# Substitutions in a minibinder against a PadR family regulator

The target was a PadR family transcriptional regulator from Thermoleophilia.

Target sequence: MSSGELTTLSYVVLALVGRDGAAPHDLVRMTREGQRLYYAGAASKIYEQPKRLERLGYLRSERRPGRTRERSHYTLTRKGLVALRKWLAEPSTFPLIKSEAAARVLASDLATDERVVIESLRALRREIEELSAVIDADEVRAQAIPHRERQLRLVRSLGRRLLQTHLDWIAEVEGELGERHPYDPGG

Starting binder sequence: EFDDNMSPEEFIKYSNKNMPDDFDDFADDIADDFDIDISTLEGEGIAYAIAYLYLSDISIAALVKAMKTFKKYKAGELDDEETLKKFKKIIKDQ

Modelled complex:
Amino acid sequence: MSSGELTTLSYVVLALVGRDGAAPHDLVRMTREGQRLYYAGAASKIYEQPKRLERLGYLRSERRPGRTRERSHYTLTRKGLVALRKWLAEPSTFPLIKSEAAARVLASDLATDERVVIESLRALRREIEELSAVIDADEVRAQAIPHRERQLRLVRSLGRRLLQTHLDWIAEVEGELGERHPYDPGG
Amino acid sequence: EFDDNMSPEEFIKYSNKNMPDDFDDFADDIADDFDIDISTLEGEGIAYAIAYLYLSDISIAALVKAMKTFKKYKAGELDDEETLKKFKKIIKDQ
């Protein structure tokens, strides 16, 4: 347990709070919509971060008018900004990738019929198309934050490249596993 | 376990019981941000359903269905009852 220590999720929340601040529901929406590819975490853990970070002195809150109700709004403290800036200077690392699809392809030599893996990958292709639509829809929201537009565009570009790489890979696998070997009539 | 035939009142009560203590505040924030008329129980139910989906670890397919449903609702293609029914079904199919 990293009591008193900030986790990666803590820094992500500080980053999302940003210059303008955020309500807890905004943070959940950001991580479940346009930022979904990059910030894997249970919604409940994201939702609880602002209160925790406030207790530790990295955020402060105030009540602000909503359209119908007052809502909590969190902003960075000086301590929070200093911590975030220190974290920004740290070297980045390559994230661990947990891919069921890669594991299925690896194990396809054990399948009764390798074509079952092709069908599994068609489902992944459909999911990627749906994710692309989510990313496209998020582009409009990013335009409403002009001081951060460039940063959001650059992160979105990474997501699009990741999705395209998977589409290219799926096509390669489909070509390879779709062929029958002369001495393996399949089933 | 989840009953998508719950009335709007039953769904709201179920949601408040099964979600974090300040879920009603979250749902009200959703209603405000999404410009949802909560003067009816069906409208309030819609706000609660969207909030429920945000705090659930739903599939990408479910997220896309929810986004499409909301788009139709805002375009006037679905009334409040139809919209709430569709959101509850998305929740159930998880």

All structures and outcomes described here were computed, and none was measured.

## Asp29Arg/Phe34Leu

In the binder's second helix, Asp29 hydrogen-bonded to target His25 and formed a salt bridge with target Arg71, while Phe34 lay against target Arg29. Replacing both was predicted to make the design bind worse, and it was set aside. The complex could not be modelled reliably, although an arginine would plausibly be crowded and repelled beside target Arg71.

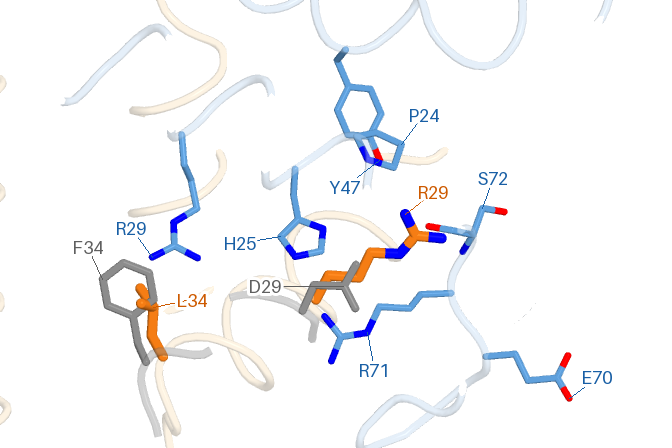
Asp29Arg/Phe34Leu near target His25, Arg29 and Arg71, with old side chains in gray, new ones in orange and target residues in blue. Only one of the repeated predictions is pictured each time, with dashes for its possible hydrogen bonds; the description keeps to bonds found in a majority of the models.

## Asp29Gly

This mutant removed the side chain that engaged target His25 and Arg71. The model estimated that binding improved, making it the best design so far. Glycine only grazed those residues, but new interactions linked binder Asp21 and Asp22 to target Tyr47, and binder Asp25 to target Arg63. The extra room may have let the helix settle more favorably.

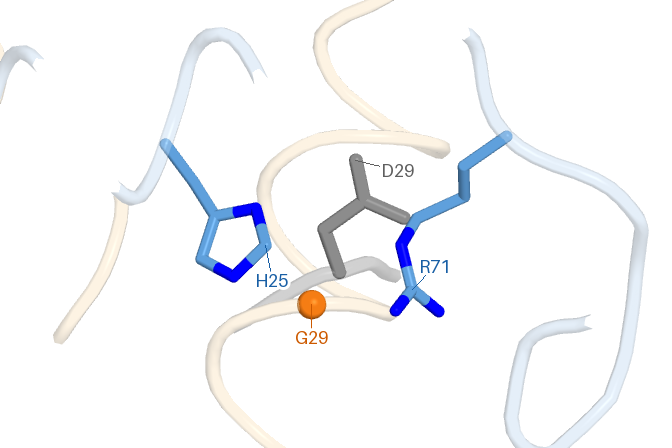
Asp29Gly beside target His25 and Arg71.

## Gly29Asp/Phe34Gly

Aspartate returned to binder position 29, facing target His25 and Arg71, and Phe34 lost the ring that met target Arg29. The mutant was expected to fall far behind the best design so far and was dropped. No reliable binding mode emerged. Renewed crowding, lost packing or a helix loosened by glycine could each have contributed.

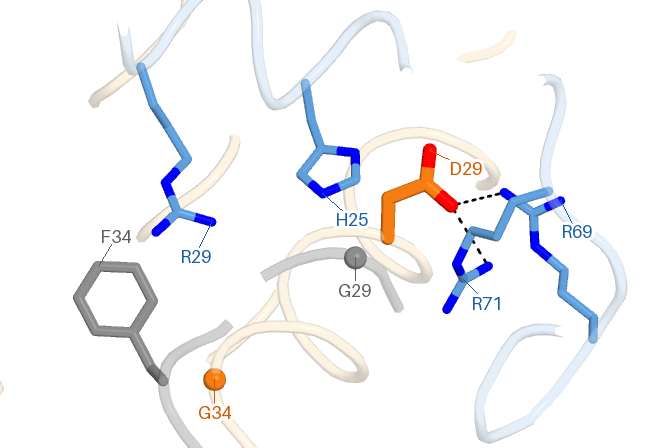
Gly29Asp/Phe34Gly near target His25, Arg29 and Arg71.

## Asp25Glu/Ile38Thr

Binder Asp25, in the second helix, paired with target Arg63 and Arg69, and the binder's loop residue Ile38 rested on target Arg67 and Thr68. Given these substitutions, the model expected much stronger binding, and both were carried forward. Glu25 kept the Arg63 salt bridge and lay along target Arg69 and Arg71, while Thr38 made little contact. Glutamate's longer reach may suit this arginine cluster, though its effect was not isolated.

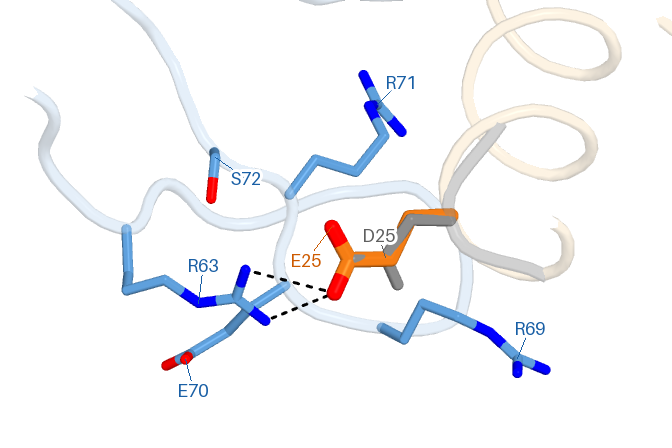
Asp25Glu among target Arg63, Arg69 and Arg71.

## Ala61Ser/Leu63Glu

In the binder's fourth helix, Ala61 brushed target Glu130 and Leu63 leaned on target Val134. Predicted binding held about steady, so the best design so far was retained. Ser61 found no lasting partner, while Glu63 still met Val134 and added salt bridges to target Arg32 and Arg36. Lost packing on target Arg29 may have offset these gains.

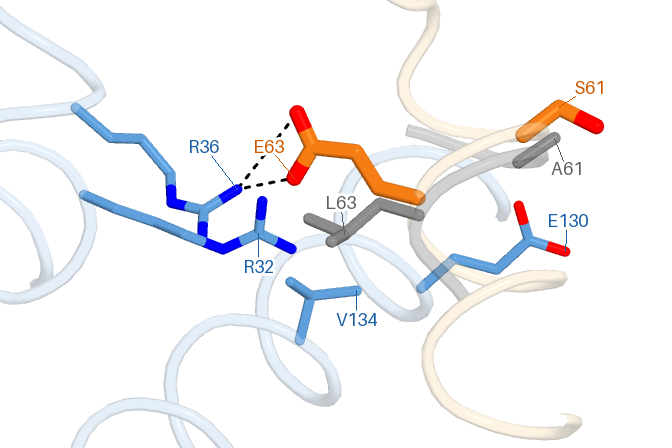
Ala61Ser/Leu63Glu near target Arg32, Arg36, Glu130 and Val134.

## Glu25Val/Leu55Phe/Val64Ile

Binder Glu25 paired with target Arg63, Leu55 in the third helix sat against target Val28, Ala43 and Tyr47, and Val64 touched target Glu130. The triple substitution was predicted to make binding much worse and was discarded. Val25 could form no salt bridge, Phe55 traded target Val28 for Ser44, and Ile64 kept its predecessor's contact. Lost charge and added bulk were both plausible causes.

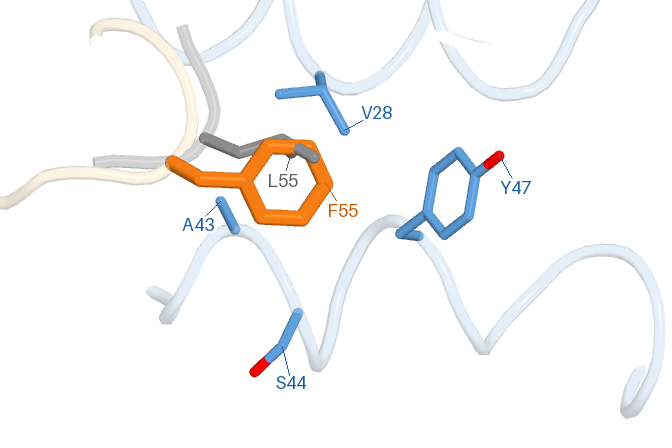
Leu55Phe beside target Val28, Ala43, Ser44 and Tyr47.

## Asp33Glu

Binder Asp33, in the second helix, hydrogen-bonded to target His25 and paired with target Arg29, close to the like-charged target Asp26. The model estimated that lengthening it diminished binding, so aspartate stayed. Glu33 kept the salt bridge and the unfavorable acidic neighbor but lost the His25 bond, suggesting that the shorter side chain fitted better.

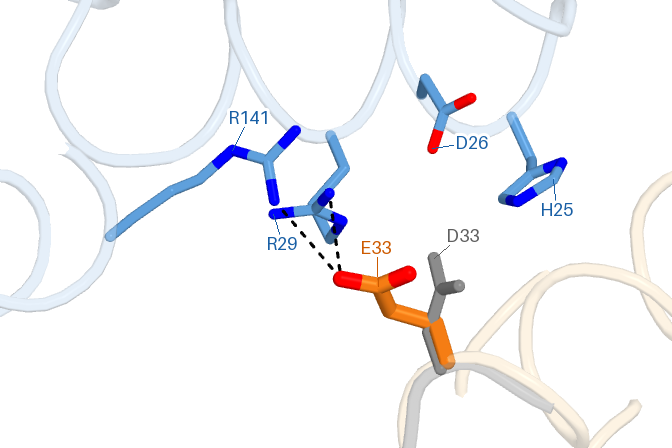
Asp33Glu near target His25, Asp26 and Arg29.

## Phe26Leu

The ring of binder Phe26, in the second helix, contacted target His25, Val28 and Tyr47. The leucine mutant was expected to come out behind the best design so far and was not kept. Leu26 reached the same residues, but binder Ile30 and Phe34 left target Arg29, and binder Asp33 lost its His25 bond. The larger ring probably helped seat the helix.

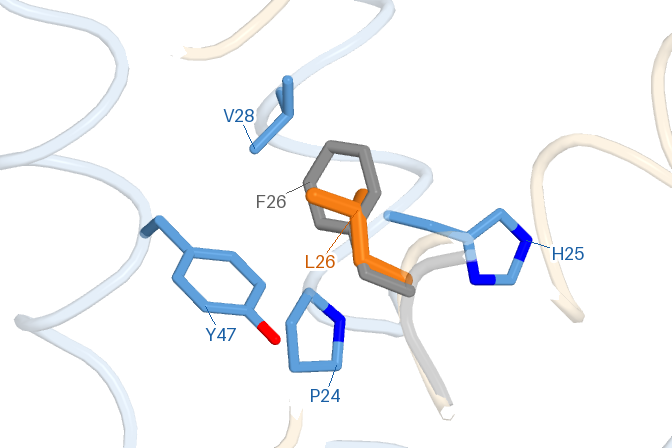
Phe26Leu against target His25, Val28 and Tyr47.

## Glu25Asp/Ser59Asn/Ile60Gly

Binder Glu25 lay among target Arg63, Arg69 and Arg71, loop residue Ser59 had no regular partner, and Ile60 in the fourth helix covered target Glu127 and Leu131. With all three replaced, the model expected greatly diminished binding, and the mutant was dropped. Asp25 no longer reached Arg69, Asn59 remained unengaged, and Gly60 only skimmed Glu127. Reduced packing at positions 25 and 60 was a likely cause.

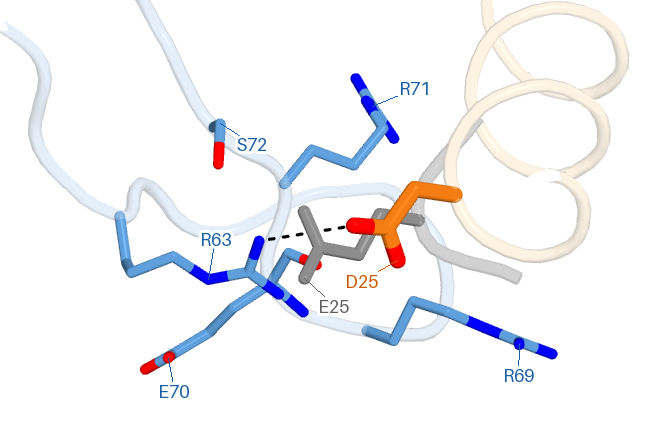
Glu25Asp among target Arg63, Arg69 and Arg71.

## Leu55Arg

This substitution introduced a charge where binder Leu55 met target Val28, Ala43 and Tyr47. Predicted binding deteriorated sharply, and leucine was retained. Arg55 touched only Tyr47. This largely nonpolar patch probably accommodates a compact hydrophobic side chain more readily than a long, charged one.

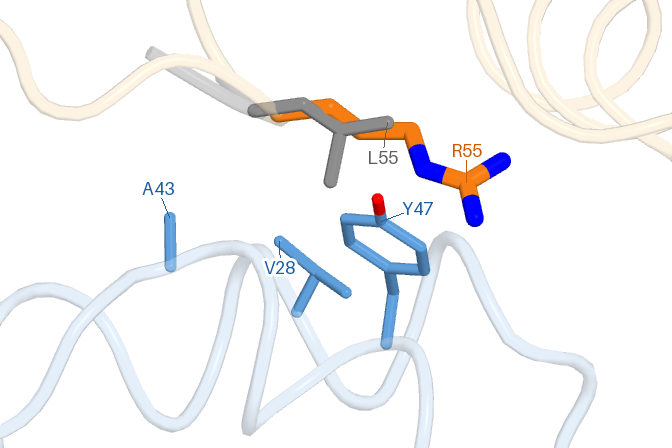
Leu55Arg near target Val28, Ala43 and Tyr47.

## Phe23Tyr/Tyr54Trp/Leu63Gln

Binder Phe23 grazed target Tyr47, and Leu63 contacted target Val134. Binder Tyr54, in the third helix, spanned target Val28, Arg29, Arg32 and Glu33, hydrogen-bonding to Arg29 and Glu33. The mutant was predicted to bind about as well as before and was not adopted. Trp54 kept most of the packing without those bonds, while Tyr23 gained a backbone hydrogen bond with Tyr47 and Gln63 bonded to target Arg36. Gains and losses may have cancelled.

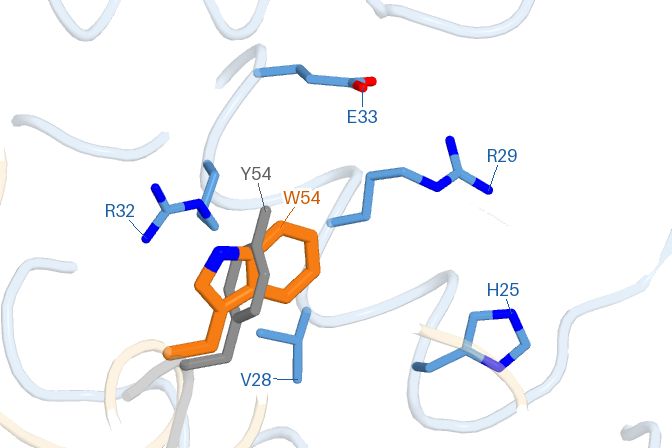
Tyr54Trp against target Val28, Arg29, Arg32 and Glu33.

## Asp21Glu/Glu25Gln/Asp33Asn

The binder's loop residue Asp21 shared a backbone hydrogen bond with target Tyr47, while Glu25 and Asp33 paired with target Arg63 and Arg29, respectively. The model estimated that these substitutions weakened binding, and none was kept. Glu21 gained a salt bridge to target Lys51, but neutral Gln25 and Asn33 lost theirs. Hydrogen bonds from the amides apparently could not replace negative charge on this basic surface.

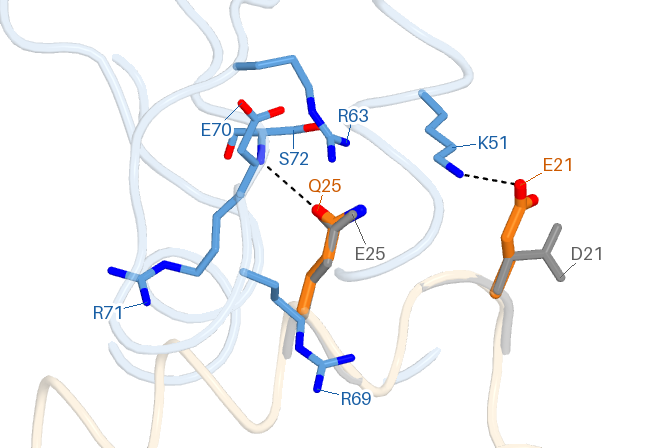
Asp21Glu/Glu25Gln near target Lys51, Arg63, Arg71 and Ser72.

## Asp57Ala

Asp57, in the loop after the binder's third helix, rested against target Ala42. The alanine mutant was expected to trail the best design so far, so aspartate remained. Ala57 made no persistent contact, and binder Tyr54 switched its hydrogen bond from target Glu33 to Arg32. Aspartate may have helped position this loop and its neighbors.

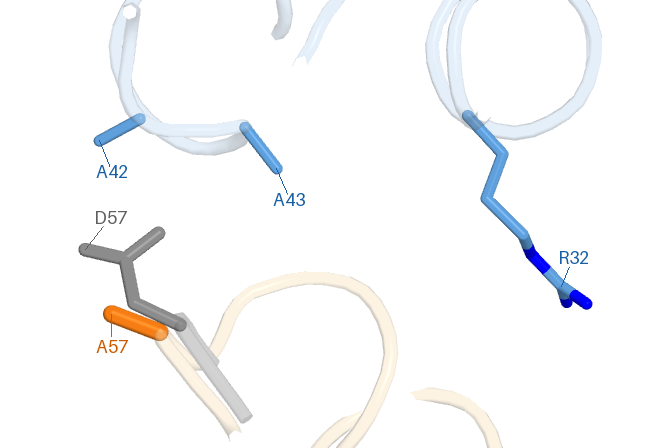
Asp57Ala near target Arg32, Ala42 and Ala43.

## Phe34Val/Asp57Trp/Ile60Asn

Binder Phe34 contacted target Arg29, Asp57 contacted target Ala42, and Ile60 contacted target Glu127 and Leu131. Given these substitutions, the model expected weaker binding, and the mutant was set aside. Val34 scarcely reached Arg29, Trp57 moved onto target Arg36, Ala40 and Gly41, and Asn60 added hydrogen bonds to target Arg36 and Glu127. The new contacts seemingly did not compensate for the side chains removed.

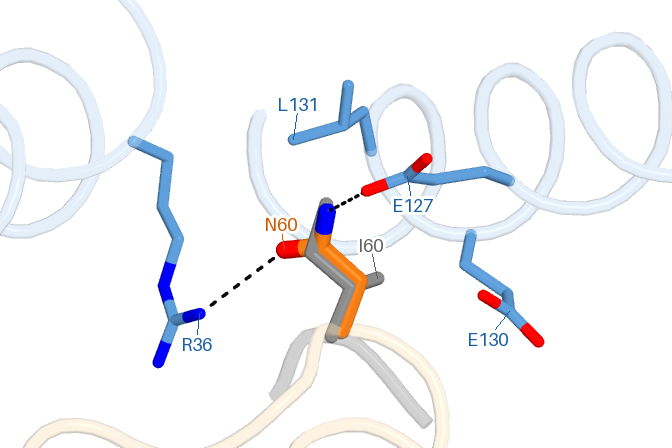
Ile60Asn near target Arg36, Glu127 and Leu131.

## Gly29Ser

Serine added a small polar side chain where binder Gly29 lightly touched target His25 and Arg71. Predicted binding deteriorated greatly, and glycine was retained. Ser29 hydrogen-bonded to both residues, but binder Asp21, Glu25 and Asp28 lost contacts with target Tyr47, Arg71 and Arg67, respectively. As with aspartate, a side chain here seemed to displace its neighbors despite bonding well itself.

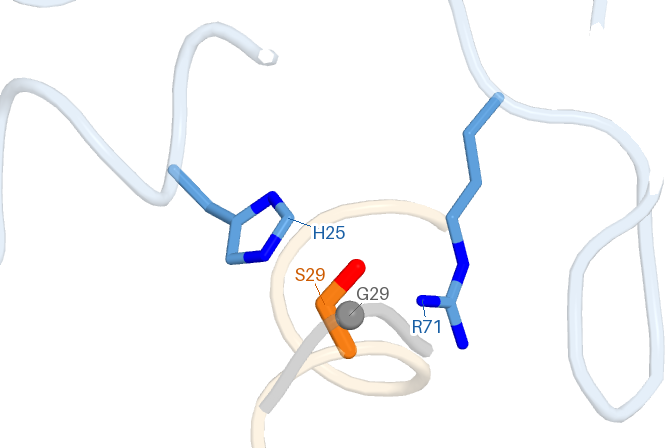
Gly29Ser beside target His25 and Arg71.

## Phe26Trp/Asp33Glu/Asp57Glu

This mutant enlarged binder Phe26, which met target His25, Val28 and Tyr47; Asp33, which engaged target His25 and Arg29; and Asp57, which touched target Ala42. It was predicted to bind much worse and was discarded. Trp26 lost His25, Glu33 kept the His25 bond but shifted its salt bridge to target Arg32, and Glu57 moved to target Gly41. Asp33Glu had been unfavorable alone, and the other enlargements may have worsened the fit.

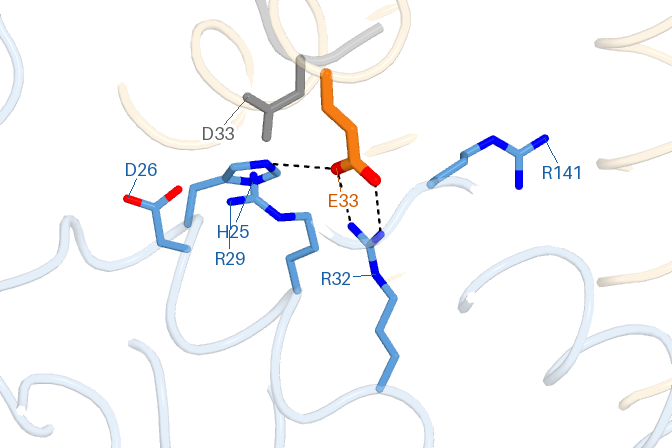
Asp33Glu near target His25, Arg29 and Arg32.

## Asp28Leu

Binder Asp28, in the second helix, hydrogen-bonded to the target loop at Arg67 and Thr68 and paired with target Arg71. The model estimated that leucine diminished binding, so aspartate stayed. Leu28 lay against target Thr68 and Arg69 but could supply neither side-chain hydrogen bonds nor charge, which probably explained the decline.

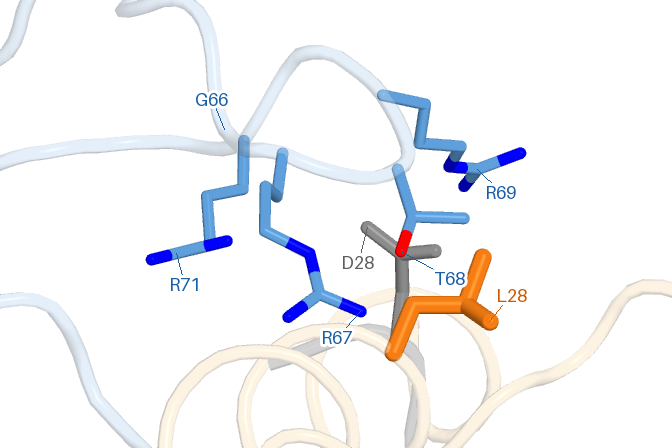
Asp28Leu beside target Arg67, Thr68, Arg69 and Arg71.

## Ile30Phe/Leu41Pro/Met67Arg

Binder Ile30 touched target Arg29, Leu41 in the third helix had no consistent partner, and Met67 in the fourth helix rested on target Val134. The mutant was expected to come out ahead of the best design so far, and all three substitutions were kept. Phe30 covered target His25 as well as Arg29, while Pro41 remained unengaged. Binder Arg67 kept the Val134 contact and paired with target Asp138, despite lying near target Arg36 and Arg141. Broader packing and the salt bridge may both have helped, but neither was tested alone.

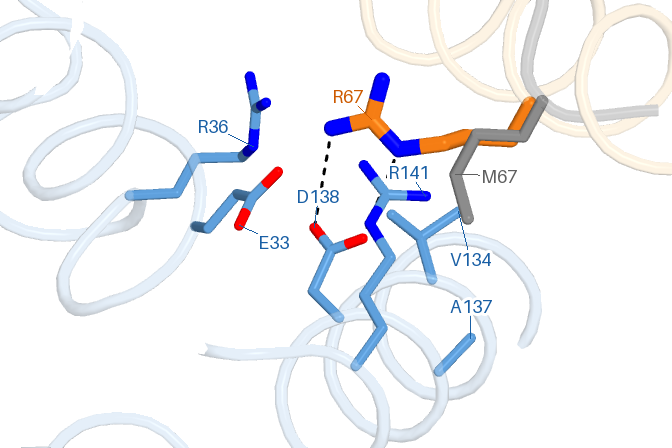
Met67Arg near target Arg36, Val134, Asp138 and Arg141.

## The resulting design

The best design overall combined Asp25Glu, Asp29Gly, Ile30Phe, Ile38Thr, Leu41Pro and Met67Arg. It had a confidently modelled interface and was predicted to bind far better than the starting binder.

Final binder sequence: EFDDNMSPEEFIKYSNKNMPDDFDEFADGFADDFDIDTSTPEGEGIAYAIAYLYLSDISIAALVKARKTFKKYKAGELDDEETLKKFKKIIKDQ

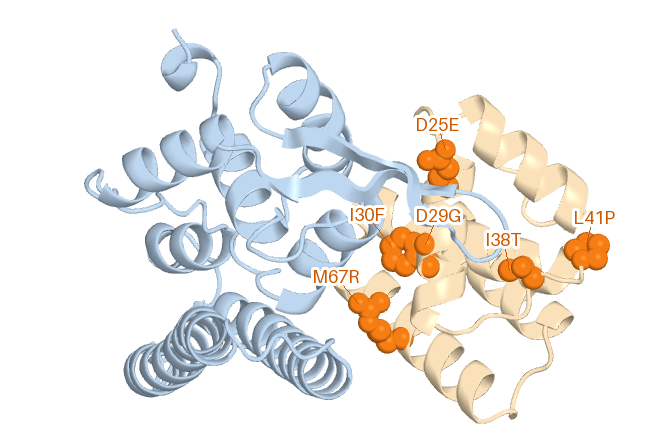
The final complex, with the target in pale blue, the binder in pale orange and side chains differing from the start as orange spheres.

## What the predictions favored

The predictions favored an acidic second helix facing the target's arginines: binder Glu25 at target Arg63, Asp28 at target Arg71 and the adjoining loop, and Asp33 at target His25 and Arg29. Within that helix, position 29 did best as glycine, apparently because it left room beside target His25 and Arg71.

Hydrophobic packing was carried by binder Phe26 and Leu55 around target Val28 and Tyr47, Phe30 and Phe34 at target Arg29, and Ile60 at target Leu131. Binder Asp57 was preferred near target Ala42, and arginine at binder position 67 could reach target Asp138. Positions 54 and 63 appeared more tolerant, accepting tryptophan and polar residues, respectively. Evidence for positions 25, 30, 34, 54, 60, 63 and 67 came only from combined substitutions.

The predictions argued against a side chain at binder position 29, loss of the helix's key acids, a longer acid at 33, a smaller residue at 26 and positive charge at 55. Added hydrogen bonds and salt bridges were no guarantee of better predicted binding, particularly when neighboring contacts were lost.